Stepwise mutation of an antibody Fv against an N-acetyltransferase

The target is an N-acetyltransferase from the Bacteroidota/Chlorobiota group, possibly a single domain of it: MADYPIRNNPEKKRFELSLDGRIAFVDYILLPTRIIYTHTDVPPALEGRGVGSALARHVLDFAREQGLSVQPLCPFIASYMRRHREEYEDLLAPGFRI

The starting Fv, numbered sequentially along each chain, is: VH: QVQLQESGAEVMKPGASVKISCKATGYSITDGPLEWMKQRPGGGLEYIGEIVPALGKTYYNEKFKGKATFTADTSSNTAYMQLSSLTSEDSAVYYCAREENLVFYWGQGTTLTVSS VL: DIELTQSPATLSVTPGDSVSLSCRASQSVSSILHWYQQKSHEPPRLLIKYASESLSGIPSRFSGSGSGTDFTLSINSVETEDFGMYFCGQGYETPFTFGGGTKLEIK

Structure prediction before any mutation:
Amino acid sequence: MADYPIRNNPEKKRFELSLDGRIAFVDYILLPTRIIYTHTDVPPALEGRGVGSALARHVLDFAREQGLSVQPLCPFIASYMRRHREEYEDLLAPGFRI
Amino acid sequence: QVQLQESGAEVMKPGASVKISCKATGYSITDGPLEWMKQRPGGGLEYIGEIVPALGKTYYNEKFKGKATFTADTSSNTAYMQLSSLTSEDSAVYYCAREENLVFYWGQGTTLTVSS
Amino acid sequence: DIELTQSPATLSVTPGDSVSLSCRASQSVSSILHWYQQKSHEPPRLLIKYASESLSGIPSRFSGSGSGTDFTLSINSVETEDFGMYFCGQGYETPFTFGGGTKLEIK
Repeated sequence: MADYPIRNNPEKKRFELSLDGRIAFVDYILLPTRIIYTHTDVPPALEGRGVGSALARHVLDFAREQGLSVQPLCPFIASYMRRHREEYEDLLAPGFRI
Repeated sequence: QVQLQESGAEVMKPGASVKISCKATGYSITDGPLEWMKQRPGGGLEYIGEIVPALGKTYYNEKFKGKATFTADTSSNTAYMQLSSLTSEDSAVYYCAREENLVFYWGQGTTLTVSS
Repeated sequence: DIELTQSPATLSVTPGDSVSLSCRASQSVSSILHWYQQKSHEPPRLLIKYASESLSGIPSRFSGSGSGTDFTLSINSVETEDFGMYFCGQGYETPFTFGGGTKLEIK
């Protein structure tokens, strides 16, 4: 099971996974009542290695730990939540559907 | 289709309190956050805060803590803002707005005049 | 708080002129900056979202550009209905903030 180190970069408002000299990330806007995931970028060189899924799990787990609802504007995060509905549907911000 | 209708203009004395309503039509206020803004006579806009009626949560800009209080009545689809301990600095147009993906869609505004 | 500085404060033009309005943020707001038009005695009206995204029902003469700290609203061939106030607003970080506005007026 790949256990990639993921860090929060609050200056750039994104979660970052550094691997092989490349950075994959999920951009966010953190609000007092919710977190909004706006964009996900996984460099092509890192595709097929579970990097996107590791990022998605990490950012959703972060929201749960912080007691924040999730507004998944990013299609990648929305799709991940849909595929794992039993785990993450309770995190959805009001008015959002996956 | 979506509309926010605020209560009418108010003239108040210093020290009083006022409650401004914001009735939504075309959507349910439980579908997302509702925002409040202040516009001073010179045109300056300030964000007061938000209410998330579905979660019963509020956020206040620190500048307005103790001044503004938000409530909502989901059965009438109406949000409210109360302003307390009014002073002349509270004279402004107050807007409610629907927030959708970090973008605001504004009501028509309520003019508040506080005069001594 | 993120400060948004709009310039110029007033822009006097003749209908048919093309103009640019500037909004500068005190720190990066990425592309989470919106432009609003406000006519006398009316609420703000959204013109451009996310720096450059056009909206249905807004004339194509309005366009936006920029990211980070420097943003521009362009009006190609100003029409008489365009006179009024223009505000930028950021949704990147609470408290959300607005620029001081640019008044577009007839020369």

All structures and outcomes here are computed predictions, and none has been tested by experiment.

Step 1 changes VH proline 33 to tyrosine, VH glutamate 50 to tyrosine and VH glutamate 99 to tryptophan. Predicted binding worsens sharply relative to the starting design, which remains the baseline. In that design, VH Pro33 rests against Arg34 on a target strand, both glutamates form salt bridges with the same arginine, and VH Glu50 also hydrogen bonds to target Thr33. The variant cannot be placed reliably on the target. Replacing this acidic patch with bulky aromatics probably both crowds the arginine and leaves its charge unpaired.

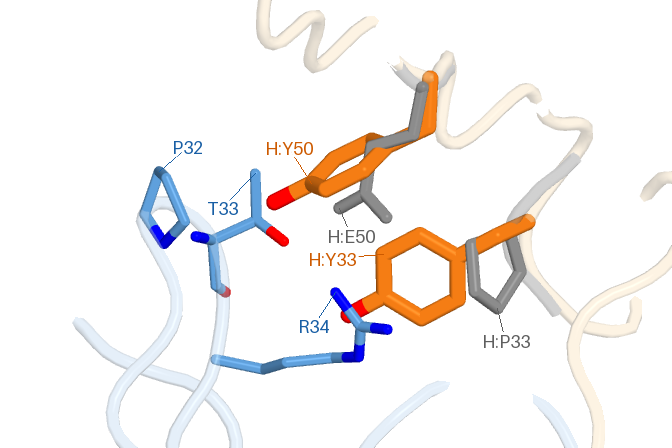
VH proline 33 to tyrosine and glutamate 50 to tyrosine are overlaid on the baseline pose near target Pro32, Thr33 and Arg34, with old side chains gray, new ones orange and target residues blue. In every panel, a dashed line is a polar contact in that particular model; a bond that most other predictions lack is treated as absent in the text.

Step 2 changes VH leucine 102 to proline. In the presence of this mutation, predicted binding appears greatly diminished, and the leucine stays. VH Leu102, in CDR-H3, lies against Ile36 on a target strand, whereas the proline variant has no dependable binding mode. Proline is shorter and restricts the backbone, so it may both remove a hydrophobic contact and distort the loop.

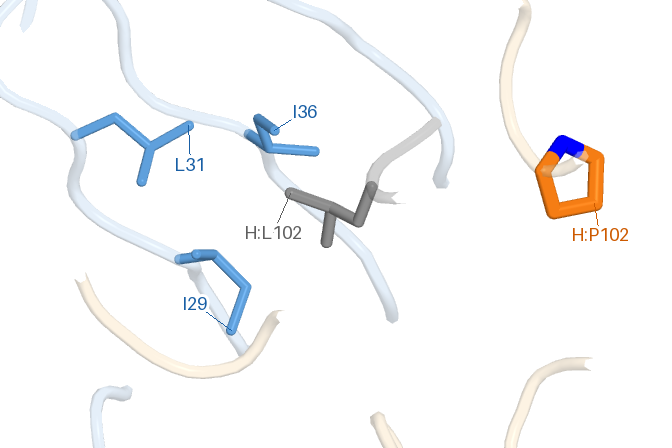
VH leucine 102 to proline is overlaid on the baseline pose beside target Ile29, Leu31 and Ile36.

Step 3 changes VH glutamate 99 to arginine and VL threonine 94 to alanine. The variant looks like a far worse binder than the baseline in the prediction and is dropped. VH Glu99, in CDR-H3, pairs with target Arg34, while VL Thr94, in CDR-L3, only grazes target Leu31 and Pro32. No trustworthy complex emerges. Placing a positive charge opposite the arginine is the likelier cause, although the mutations are not separated.

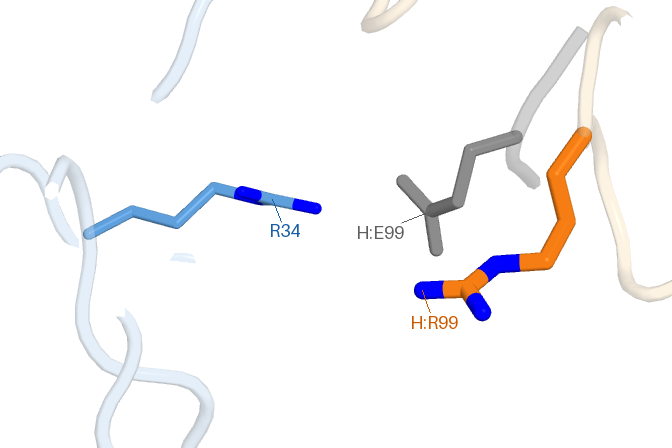
VH glutamate 99 to arginine is overlaid on the baseline pose next to target Arg34.

Step 4 changes VL glycine 91 to alanine. Predicted binding improves, and the variant becomes the baseline. Both residues make only marginal contact with target Ile29, and elsewhere VH Pro33 loosens its contact with target Arg34. The contacts therefore do not explain the gain. Alanine allows fewer backbone conformations than glycine and may steady CDR-L3.

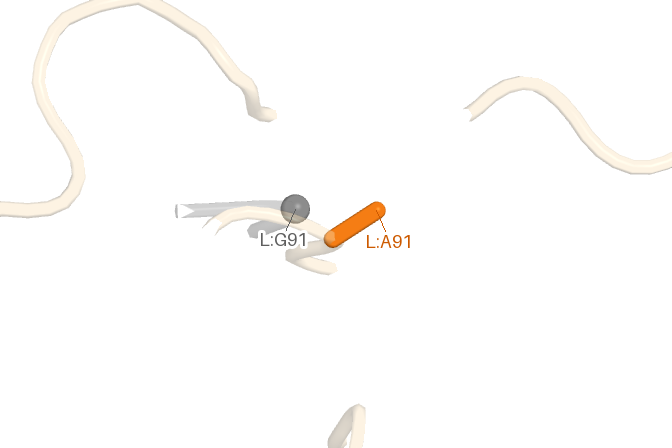
VL glycine 91 to alanine is shown, with no target residue near enough to be drawn.

Step 5 changes VH proline 33 to glutamate, VH glutamate 50 to arginine and VL tyrosine 92 to tryptophan. With these mutations, predicted binding appears enhanced, and all three enter the baseline. In CDR-H1, VH Glu33 replaces a glancing contact with a salt bridge to target Arg34 and a hydrogen bond to target Thr33. In CDR-H2, VH Arg50 keeps the hydrogen bond to target Thr33 and lies against it, but trades its salt bridge for a like charge near target Arg34. VL Trp92 covers target Lys13 and Ile29, as the tyrosine did.

Elsewhere, VH Asp31 meets target Gly95, VH Leu102 extends to target Ile29 and Leu31, and VH Lys57 comes away from target Thr33. In effect, an acidic partner for the target arginine moves from VH position 50 to 33, though the gain cannot be assigned to any one mutation.

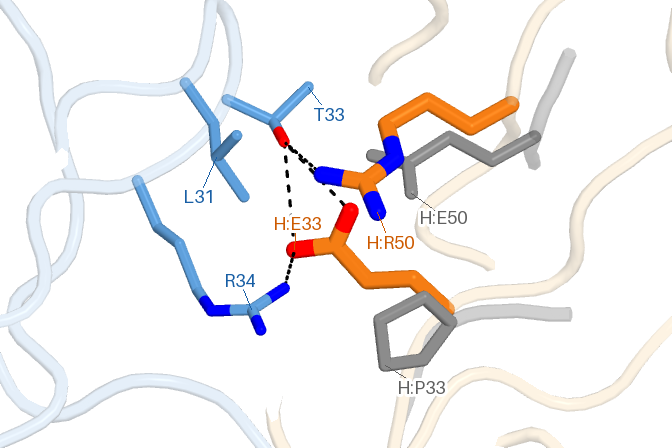
VH glutamate 50 to arginine and proline 33 to glutamate are shown with target Leu31, Thr33 and Arg34.

Step 6 changes VH arginine 50 to glutamate, VH asparagine 101 to tyrosine and VL tryptophan 92 to tyrosine. The variant is predicted to be a much worse binder than the baseline and is not kept. VH Glu50 regains its salt bridge to target Arg34 but leaves target Thr33. VH Tyr101 exchanges a hydrogen bond with target Gln71 for contact with target Gln71, Pro72, Leu73 and Phe96, and VL Tyr92 keeps the tryptophan's partners.

The surroundings also shift. VH Gly32 gains a backbone hydrogen bond with target Pro94, and VH Glu33 leans against target Arg34 and bonds to target Gln71 instead of Thr33. VH Lys57 loses a hydrogen bond to the target Gly67 backbone, and VH Leu102 leaves target Leu31. The weakened hold around target Leu31 and Thr33 may outweigh the new contacts.

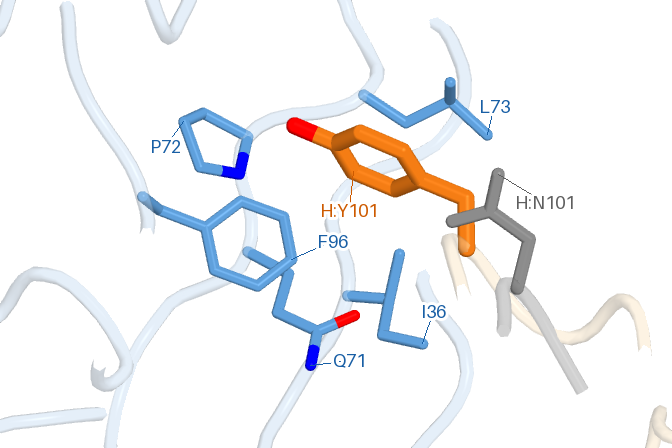
VH asparagine 101 to tyrosine is shown among target Ile36, Gln71, Pro72, Leu73 and Phe96.

Step 7 changes VH glutamate 33 to proline and VH glutamate 99 to arginine. Modelled binding worsens greatly, leaving the baseline unchanged. Both glutamates form salt bridges with target Arg34, and VH Glu33 also bonds to target Thr33. The variant finds no convincing position, plausibly because the target arginine would now face VH Arg50 and VH Arg99 with neither acid to offset them.

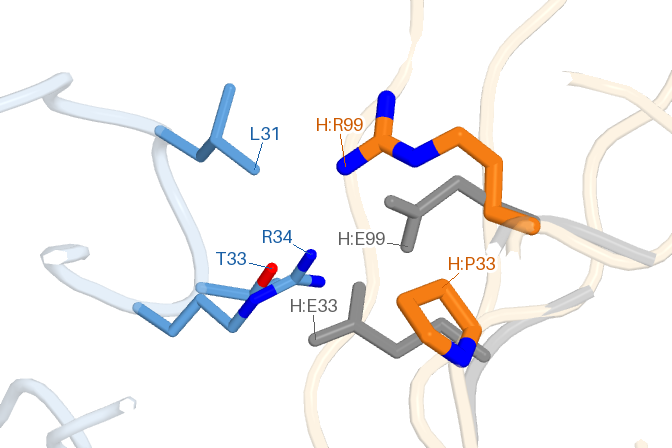
VH glutamate 99 to arginine and glutamate 33 to proline are overlaid on the baseline pose near target Leu31, Thr33 and Arg34.

Step 8 changes VH arginine 50 to glutamate and VH leucine 55 to lysine. With this pair, predicted binding appears diminished, and the baseline stands. VH Glu50 hydrogen bonds to target Thr33 but lacks the arginine's close packing there, and it forms no salt bridge with target Arg34. VH Lys55, in CDR-H2, keeps the leucine's contact with target Pro94 and adds a hydrogen bond to target Ser69, while VH Lys57 returns to target Thr33. Suspicion falls on VH Glu50, which may add more negative charge than the site can use alongside VH Glu33 and Glu99.

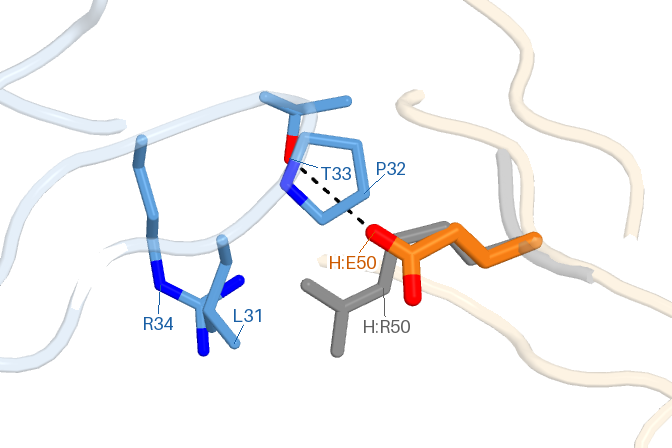
VH arginine 50 to glutamate is shown with target Leu31, Pro32, Thr33 and Arg34.

Step 9 changes VH glutamate 33 to proline alone. The variant looks like a far worse binder in the prediction, so the glutamate stays. Proline can supply neither the salt bridge to target Arg34 nor the hydrogen bond to target Thr33, and no reliable complex is obtained. The starting design accommodates proline here, but it has VH Glu50. With arginine at that position, VH Glu33 appears necessary to balance the charge.

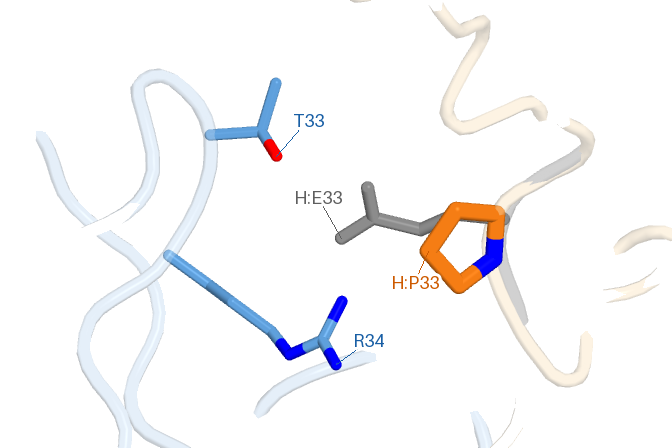
VH glutamate 33 to proline is overlaid on the baseline pose beside target Thr33 and Arg34.

Step 10 changes VH arginine 50 to glutamate, VH asparagine 101 to tyrosine and VL isoleucine 32 to alanine. Computed binding worsens substantially, and none is retained. In the baseline, VH Arg50 bonds to target Thr33, VH Asn101 bonds to target Gln71, and VL Ile32, in CDR-L1, sits against target Ile29. The variant's placement is uncertain. Alanine probably cannot reach the target isoleucine, which would compound any cost of VH Glu50.

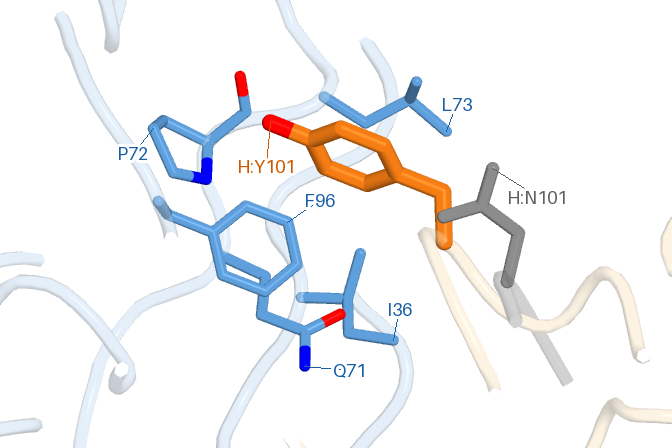
VH asparagine 101 to tyrosine is shown with target Ile36, Gln71, Pro72, Leu73 and Phe96.

Step 11 changes VH asparagine 101 to tyrosine alone. In its presence, predicted binding appears essentially unaffected, and the baseline keeps asparagine. The hydrogen bond to target Gln71 gives way to ring contacts with target Ile36 and Leu73, apparently an even trade. The tyrosine by itself is thus unlikely to account for steps 6 and 10.

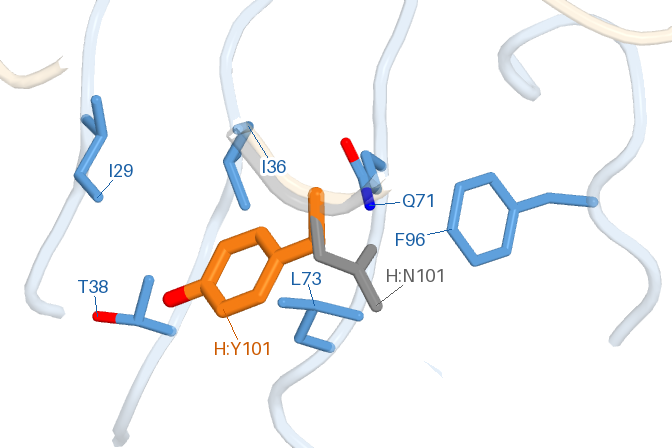
VH asparagine 101 to tyrosine is shown near target Ile36, Gln71, Leu73 and Phe96.

Step 12 changes VH leucine 55 to lysine and VL phenylalanine 96 to glutamate. The variant looks like a better binder in the prediction and becomes the baseline. VH Lys55 again reaches target Ser69 with a hydrogen bond while its aliphatic stem stays against target Pro94. VL Glu96, in CDR-L3, gives up the phenylalanine's contact with target Leu31 and makes no persistent contact of its own. VH Lys57 gains contact with target Thr33 and a hydrogen bond to the target Pro32 backbone. The lysine offers the more visible benefit, but an indirect effect of VL Glu96 is possible. The result also supports VH Glu50 as the liability in step 8.

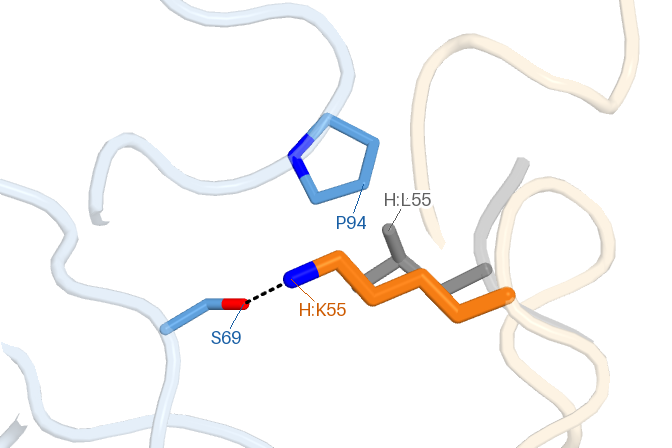
VH leucine 55 to lysine is shown with target Ser69 and Pro94.

Step 13 changes VH glutamate 99 to arginine, VL alanine 91 to glycine and VL tryptophan 92 to tyrosine. Predicted binding worsens markedly, and the variant is discarded. VH Glu99 pairs with target Arg34, VL Trp92 covers target Lys13 and Ile29, and VL Ala91 has no lasting target contact. The variant has no well-defined pose. Both VL residues occur in the starting design, which has one, so the charge reversal is the main suspect.

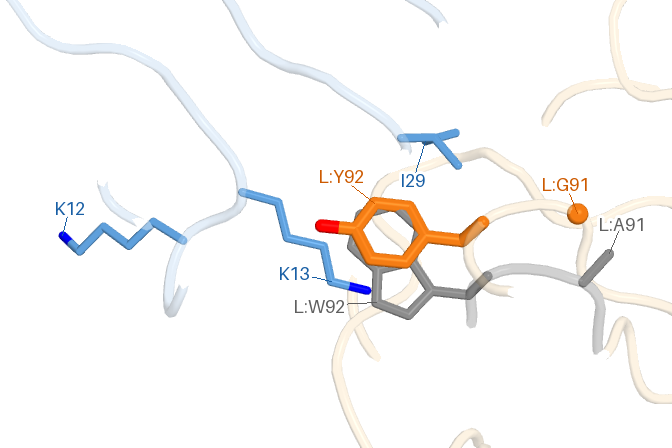
VL tryptophan 92 to tyrosine and alanine 91 to glycine are shown with target Lys12, Lys13 and Ile29.

Step 14 changes VH lysine 55 to arginine, VH tyrosine 59 to arginine and VH glutamate 99 to aspartate. With these mutations, modelled binding appears strongly diminished, and the baseline is kept. The original residues engage target Ser69 and Pro94, target Pro32, and target Arg34, respectively, but the variant cannot be positioned with confidence. Aspartate may be too short for the salt bridge, and arginine may cover target Pro32 less well than an aromatic ring. The individual effects are unresolved.

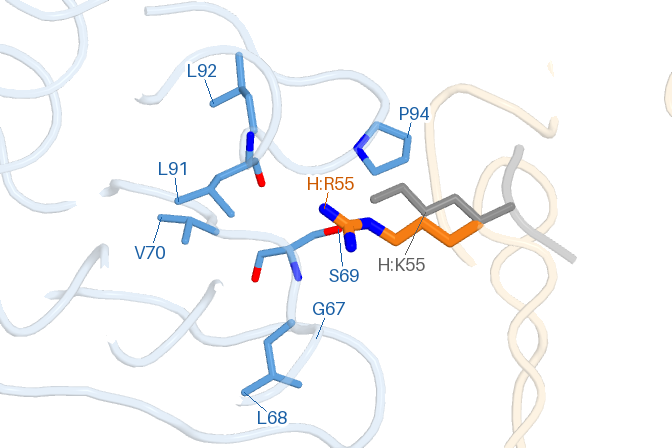
VH lysine 55 to arginine is overlaid on the baseline pose near target Gly67, Leu68, Ser69 and Pro94.

Step 15 changes VL tryptophan 92 to phenylalanine and VL threonine 94 to phenylalanine. The variant is predicted to bind far less well than the baseline and is set aside. VL Trp92 lies over target Lys13 and Ile29, and VL Thr94 now sits against target Pro32. No credible complex results. Since the similarly sized tyrosine fits at VL position 92 in earlier designs, crowding at VL position 94 is a plausible cause.

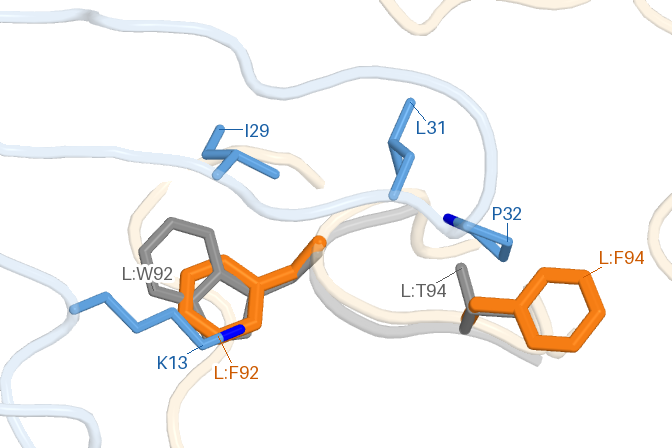
VL tryptophan 92 to phenylalanine and threonine 94 to phenylalanine are overlaid on the baseline pose with target Lys13, Ile29, Leu31 and Pro32.

Step 16 changes VH glutamate 99 to arginine and VL tryptophan 92 to tyrosine. Predicted binding worsens steeply, so the baseline is unchanged. The mutations remove the VH Glu99 salt bridge to target Arg34 and shrink the ring over target Lys13 and Ile29, and the pose is again unreliable. Keeping VL Ala91 does not rescue the combination from step 13, which fits repulsion between the VH and target arginines.

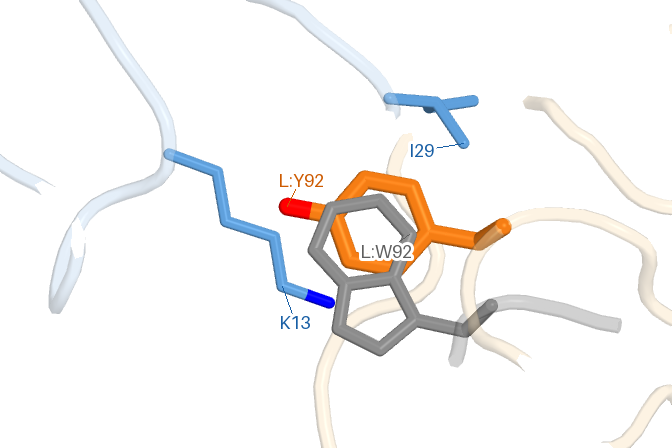
VL tryptophan 92 to tyrosine is shown with target Lys13 and Ile29.

Step 17 changes VH asparagine 101 to aspartate. In the presence of aspartate, predicted binding appears greatly diminished, and asparagine stays. VH Asn101 hydrogen bonds to target Gln71, while the variant has no dependable binding mode. Tyrosine loses that bond without evident cost, so the likelier problem is a negative charge near the hydrophobic target residues Leu73 and Phe96.

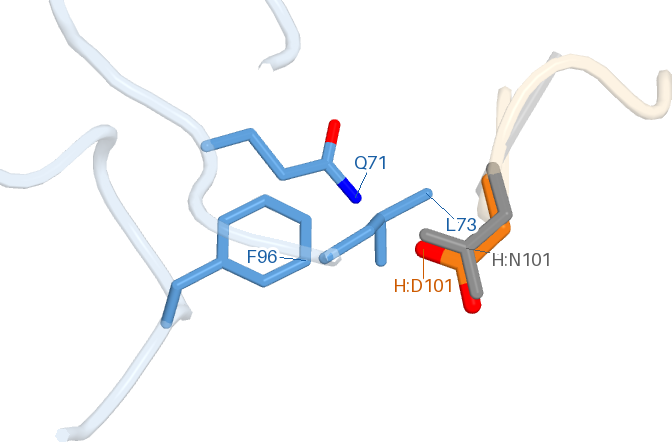
VH asparagine 101 to aspartate is overlaid on the baseline pose near target Gln71, Leu73 and Phe96.

The best design is the one from step 12. It carries VH Glu33, Arg50 and Lys55 with VL Ala91, Trp92 and Glu96, has a confidently modelled interface, and is predicted to bind far better than the starting design. Its sequence is: VH: QVQLQESGAEVMKPGASVKISCKATGYSITDGELEWMKQRPGGGLEYIGRIVPAKGKTYYNEKFKGKATFTADTSSNTAYMQLSSLTSEDSAVYYCAREENLVFYWGQGTTLTVSS VL: DIELTQSPATLSVTPGDSVSLSCRASQSVSSILHWYQQKSHEPPRLLIKYASESLSGIPSRFSGSGSGTDFTLSINSVETEDFGMYFCGQAWETPETFGGGTKLEIK

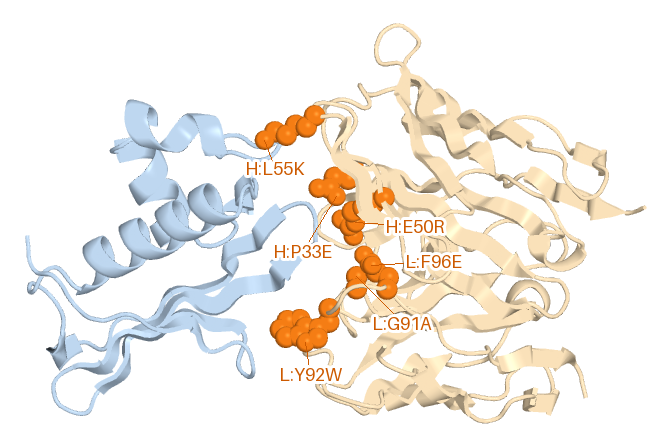
The final complex is shown with the target pale blue, the binder pale orange and the side chains that differ from the start as orange spheres.

The predictions favor a binder that meets target Arg34 with glutamates at VH positions 33 and 99 and holds the adjacent target Pro32 and Thr33 with VH Arg50, Val52, Lys57 and Tyr59. They favor hydrophobic cover for target Ile29, Leu31 and Ile36, supplied by VH Leu102 and VL Ile32, with a large aromatic at VL position 92 and an acid at VL position 93 against target Lys13. Lysine at VH position 55 suits target Pro94 and Ser69, alanine is preferred to glycine at VL position 91, and VH position 101 accepts neutral asparagine or tyrosine.

Single mutations argue against proline at VH position 102, aspartate at VH position 101 and, with VH Arg50 present, proline at VH position 33. Combined mutations argue less directly against replacing VH Glu99, especially with arginine, restoring VH Glu50 alongside VH Glu33, shrinking VL Ile32 or placing a bulky ring at VL position 94.